Target, a YueH-like protein from Bacillaceae: MKVRKANIIHNGEEIRNVYIYENKKEEYILVAVPQLEWSKIIKYEEINDKTREHLQNSIAKRSNENIAISLSSKITQWILEM

Starting design, a 69-residue minibinder: SSEKGRRFLAALREFEAENPDVEERFRELGAGVDNDDVEVDVREINPEMGARIEAEAEAMPRADELANQ

The site lay mainly on the target's strands. From binder helix 1, F8 rested against target M1, L30 and A32, L9 against target E37 and W38, and L12, F15 and E16 gathered around target Y19. F26 in helix 2 covered target V3, R4 and K5. The following loop ran alongside the start of the target chain, with binder V40 and V42 making backbone hydrogen bonds to target V3 and M1. Helix 3 crossed target M1, Y21, Y28, L30 and I41. All structures and effects reported here came from computational prediction, and none was measured.

The first variant carried Q69L at the binder's C-terminus, where the glutamine had no lasting contact with the target. Its predicted affinity probably stayed level with that of the starting design. The leucine found no partner either, and binder D41 moved off target K2. The starting design remained the current lead.

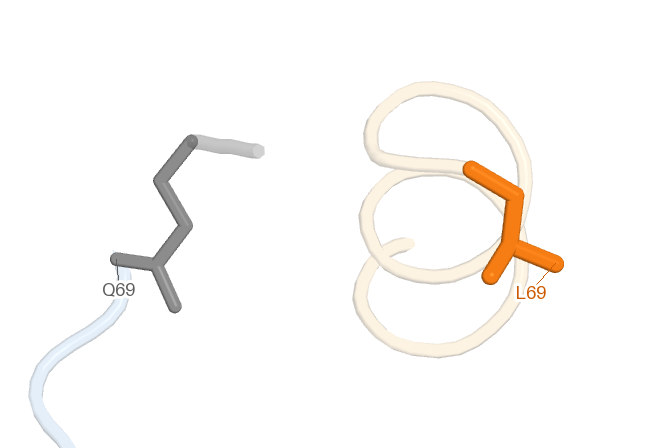
Q69L is shown with the old binder overlaid on the new pose, the old side chain gray and the new one orange; target residues, blue in close-ups, are too distant to appear here. Only one of the repeated predictions is pictured each time, with dashes for its possible hydrogen bonds; the discussion ignores those that don't recur across predictions.

I53V shortened a helix 3 side chain that leaned on target M1. By the model's reckoning, this variant was as good a binder as the current lead. The valine only grazed M1, while binder F8 gained contact with target S39 and binder E54 lost its packing against target Y21. The extra carbon of isoleucine seemed to matter little, and I53 stayed.

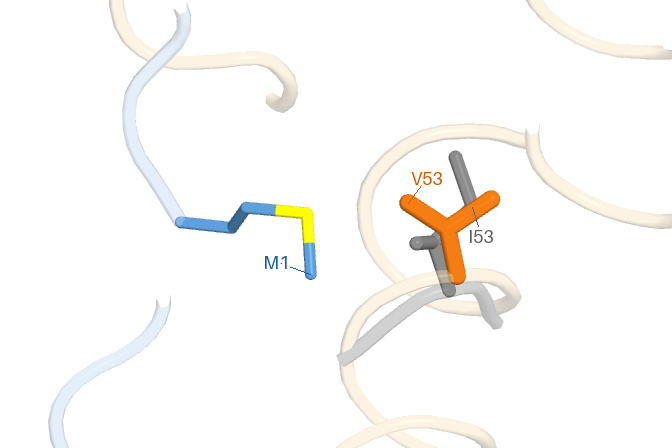
Binder I53V is shown beside target M1.

F8L replaced the helix 1 ring that lay against target M1, L30 and A32. With F8L, the binder was expected to bind about as tightly. The leucine reached only L30, which suggested that a smaller hydrophobic group could serve here. The replacement was not carried forward.

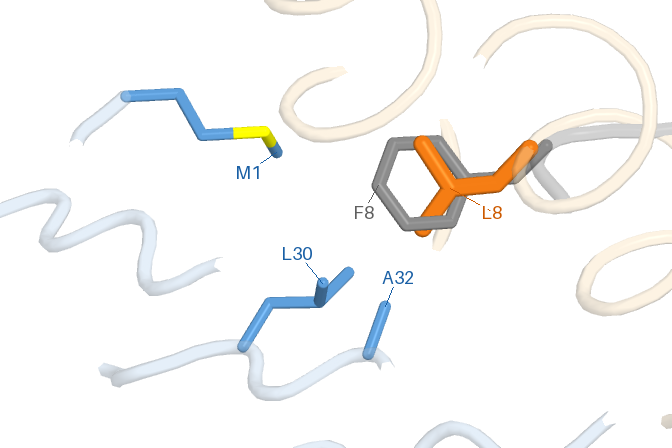
Binder F8L is shown with target M1, L30 and A32.

D41F+M60A changed a loop aspartate that touched target K2 and a helix 3 methionine that covered target L30 and I41. Modelled binding came out at parity with the current lead. F41 still met K2, whereas A60 hardly reached its two partners. Hydrogen bonds appeared from the binder G32 backbone to target N7 and from binder E58 to target Y21, and one from binder E16 to target N17 disappeared. Gains and losses may have cancelled, and neither replacement was kept.

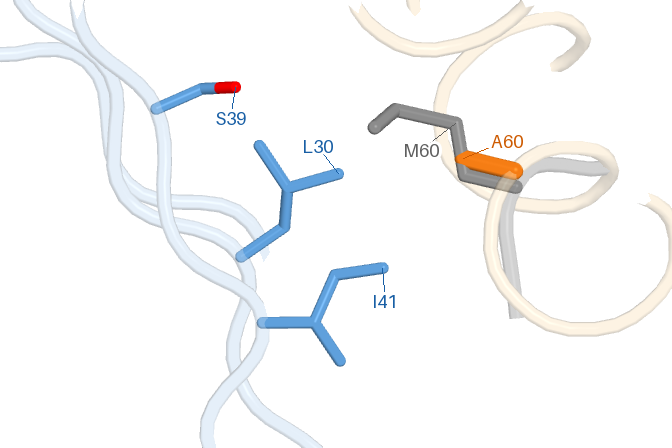
Binder M60A is shown with target L30, S39 and I41.

P61F exchanged a helix 3 proline that sat against target Y28 and I41. Were the binder to take on P61F, the predicted result would be an improvement in binding. The phenylalanine kept both partners and extended to target E26. Binder R62 also packed against E26, binder F8 reached target S39, and binder E58 hydrogen-bonded to target Y21, although the binder A57 backbone lost its bond to target Y28. The ring probably covered this patch more fully, and removing a proline may also have eased the helix. This variant became the current lead.

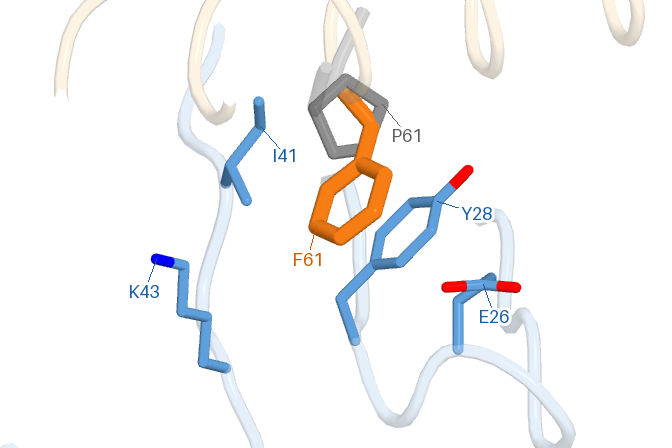
Binder P61F is shown with target E26, Y28, I41 and K43.

K4P replaced a lysine near the start of helix 1 that had no consistent target partner. The variant's computed affinity probably stayed level with the current lead. The proline likewise stood clear of the target. Binder D37 lost its backbone hydrogen bond to target R4, and binder R62 lost its packing and salt bridge with target E26, apparently at little cost. The lead kept K4.

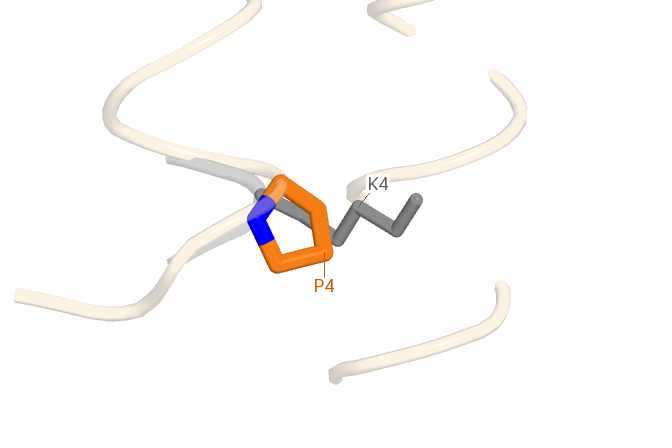
Binder K4P is shown, with no target residue near enough to draw.

D36P+R62D removed a loop aspartate hydrogen-bonded to target N7, along with the helix 3 arginine paired with target E26. The model rated this variant about as good a binder as the current lead. P36 only brushed target R4, D62 had no stable partner, and binder M60 slipped off target L30. Neither polar contact appeared essential, and the pair was set aside.

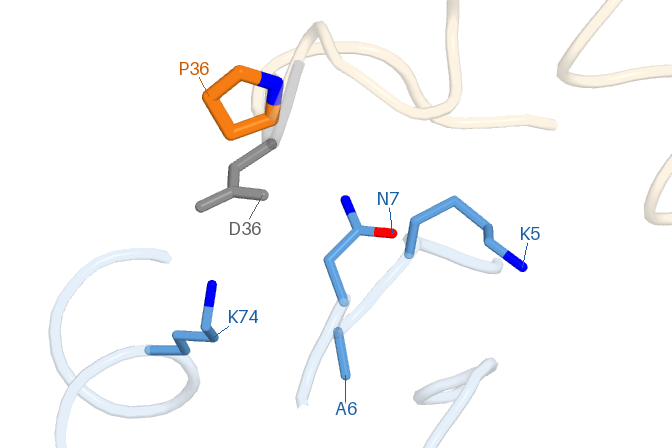
Binder D36P is shown with target K5, A6, N7 and K74.

V42Y+F61Y placed tyrosines at two interface positions. In the loop, V42 had lain against target M1, V3 and Y19 while bonding to the M1 backbone, and in helix 3, F61 had covered target E26, Y28 and I41. With both replacements, the binder was expected to bind less tightly. Y42 retained the valine's contacts, but Y61 no longer met E26. Binder F15 left target Y19 and binder R62 stopped packing against E26, while binder E23 gained a hydrogen bond to target N17. The bulk at 42 may have crowded the area around Y19, or the hydroxyl at 61 may have fitted poorly. The two effects could not be separated, and both replacements were dropped.

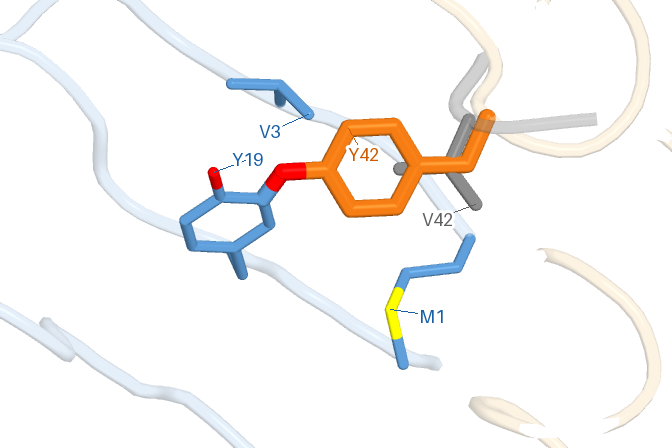
Binder V42Y is shown with target M1, V3 and Y19.

S1W enlarged the binder's N-terminal residue, which made only glancing contact with the target's R62. Predicted binding showed a large loss relative to the current lead. The tryptophan touched that arginine just as lightly, and the binder's own R62 lost its packing against target E26. That packing had vanished in other variants without penalty, so the contacts did not explain the result. S1 was retained.

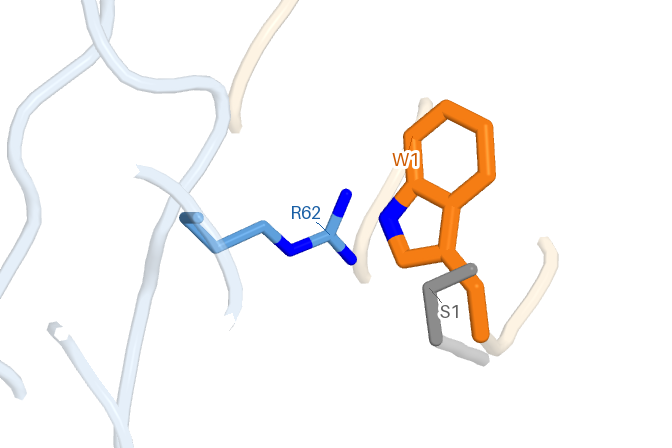
Binder S1W is shown beside target R62.

F8M+L12M altered neighbouring turns of helix 1, where F8 touched target M1, L30, A32 and S39, and L12 touched target Y19 and P34. Were the binder to adopt both, the model foresaw essentially no change in binding. M8 held only L30, but M12 added M1 and A32 to the leucine's partners. Binder L9 reached target P34, while binder M60 and R62 lost packing against target L30 and E26, respectively. The flexible methionine at 12 seemed to take over ground vacated at 8. The lead was unchanged.

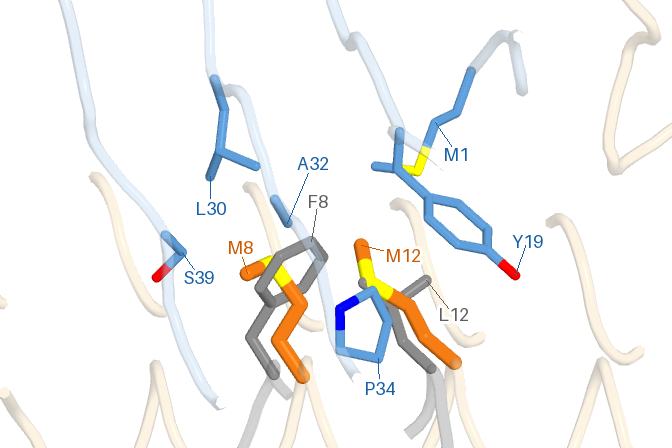
Binder F8M+L12M is shown with target M1, Y19, L30, A32, P34 and S39.

L12V trimmed the same helix 1 leucine, which rested on target Y19 and P34. This variant's predicted affinity probably remained on a par with the current lead. Valine kept both partners, suggesting some latitude in the size of this hydrophobic residue. Binder E23 gained a salt bridge with target R16, while binder E16 and D37 lost hydrogen bonds to target N17 and R4. L12 stayed in place.

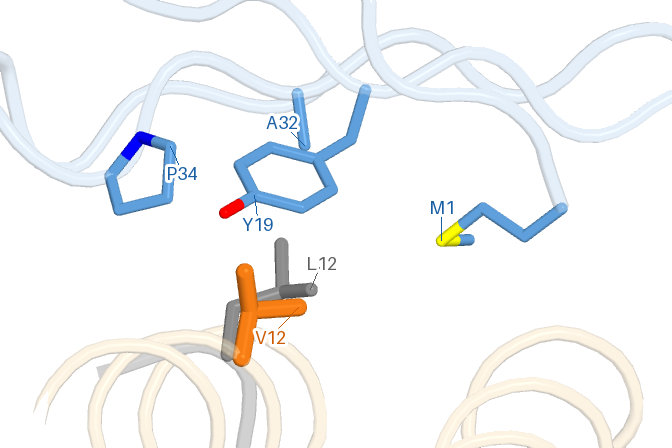
Binder L12V is shown with target M1, Y19, A32 and P34.

R62D, now on its own, reversed the charge of the binder arginine that lay against target E26 and formed a salt bridge with it. In the model's estimate, the variant bound about as well as the current lead. The aspartate made no lasting contact, and binder M60 again left target L30. Exposed salt bridges often contribute little because water competes for both charges, which may have applied here. The replacement was not adopted.

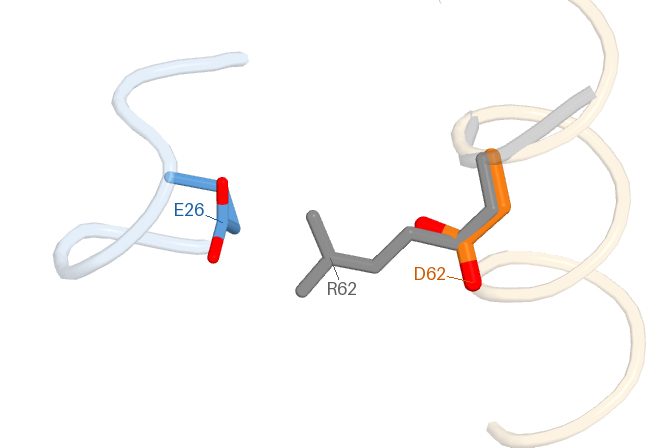
Binder R62D is shown beside target E26.

V33P changed a valine in the loop after helix 2 that had no regular contact with the target. With V33P, the binder was expected to bind more tightly. The proline itself only skimmed target N7, but the adjacent G32 backbone now hydrogen-bonded to N7, and binder V40 settled against target V3. Binder R62 let go of target E26. Proline restricts backbone motion, so it plausibly held the loop in a shape that suited the target. V33P joined P61F in the current lead.

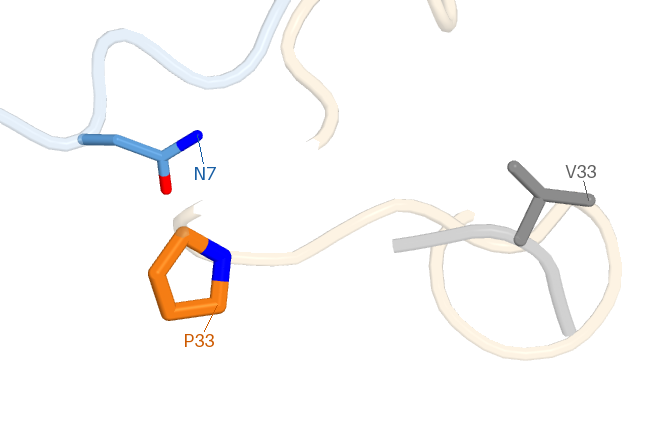
Binder V33P is shown near target N7, with the old binder overlaid on the new pose.

K4P+M60V combined replacement of the helix 1 lysine, still without a target partner, and the helix 3 methionine over target L30 and I41. Computed binding showed a gain over the current lead. P4 stayed off the target and V60 met the same two residues, so the contacts offered no clear explanation. A compact valine may have fitted with less loss of freedom than methionine, or proline may have steadied the start of helix 1. K4P alone had been neutral, hinting at M60V, but that was on an earlier lead and M60V was not tested separately. Both were carried forward.

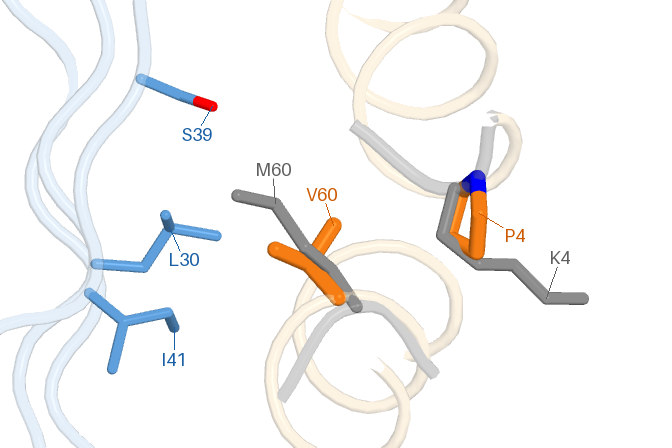
Binder K4P+M60V is shown with target L30, S39 and I41.

F26Y+R62K changed the helix 2 ring lying over target V3, R4 and K5, plus the helix 3 arginine, which by then had no stable target contact. Were the binder to take on this pair, the predicted result would be a loss of binding. Y26 hydrogen-bonded to the K5 backbone but left V3, and K62 found no partner. Binder G32 lost its bond to target N7, binder V42 took over from V40 in packing against V3, and binder D64 formed a salt bridge with target K43. Since position 62 had tolerated aspartate, a hydroxyl drawing the ring away from V3 seemed the likelier cause, though it was not isolated. Neither replacement was kept.

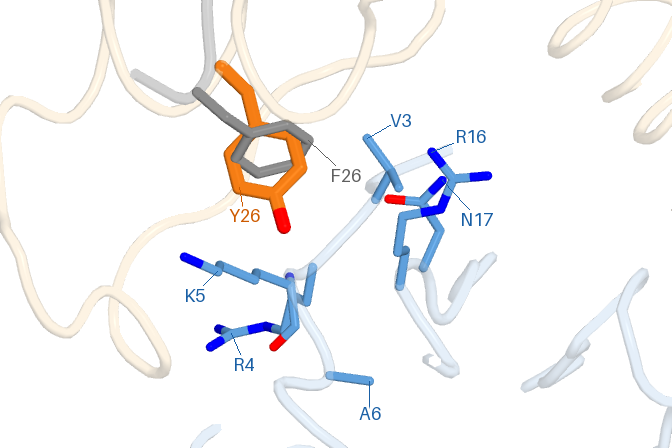
Binder F26Y is shown with target V3, R4, K5, A6, R16 and N17.

E23D shortened a helix 2 glutamate that formed a salt bridge with target K5. The variant's modelled affinity probably stayed level with the current lead. Aspartate preserved the bridge, presumably because the flexible lysine could reach either acid. E23 was retained.

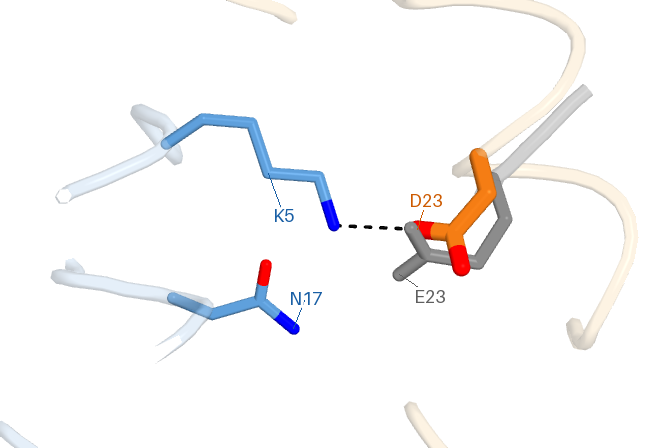
Binder E23D is shown with target K5 and N17.

The best design overall was K4P+V33P+M60V+F61 in place of the original proline, that is, K4P+V33P+M60V+P61F. It was predicted to bind far better than the starting design, with a confidently modelled interface.

Final sequence: SSEPGRRFLAALREFEAENPDVEERFRELGAGPDNDDVEVDVREINPEMGARIEAEAEAVFRADELANQ

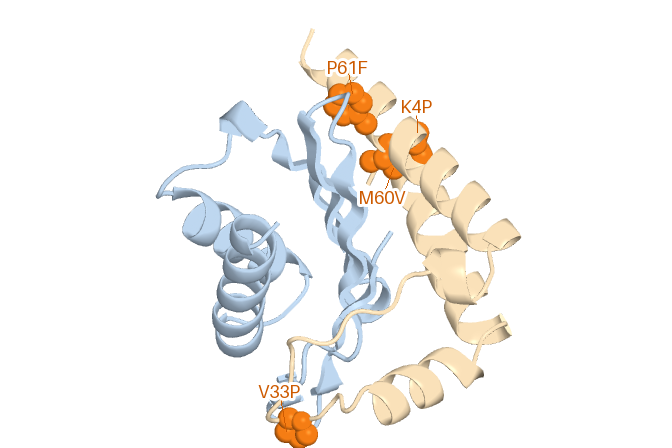
The whole final complex is shown with the target pale blue, the binder pale orange and the side chains of K4P+V33P+M60V+P61F as orange spheres.

Taken together, the predictions favored a binder that covered the target's strands with hydrophobic side chains and paired its backbone with target M1 and V3 through V40 and V42. On helix 3, they preferred phenylalanine to proline at 61, over target E26, Y28 and I41, and favored valine at 60, over target L30 and I41, when accompanied by P4. In the loop, they favored proline at 33, beside the backbone bond from G32 to target N7. Binder F26 supplied a nonpolar ring against target V3, and F15 and E16 engaged target Y19. Binder positions 8, 12 and 53 accepted the other hydrophobic residues tried, position 23 accepted either acid opposite target K5, and the salt bridge from position 62 was dispensable. The predictions argued most strongly against tryptophan at the binder's N-terminus, and also against the tyrosine-bearing pairs V42Y+F61Y and F26Y+R62K.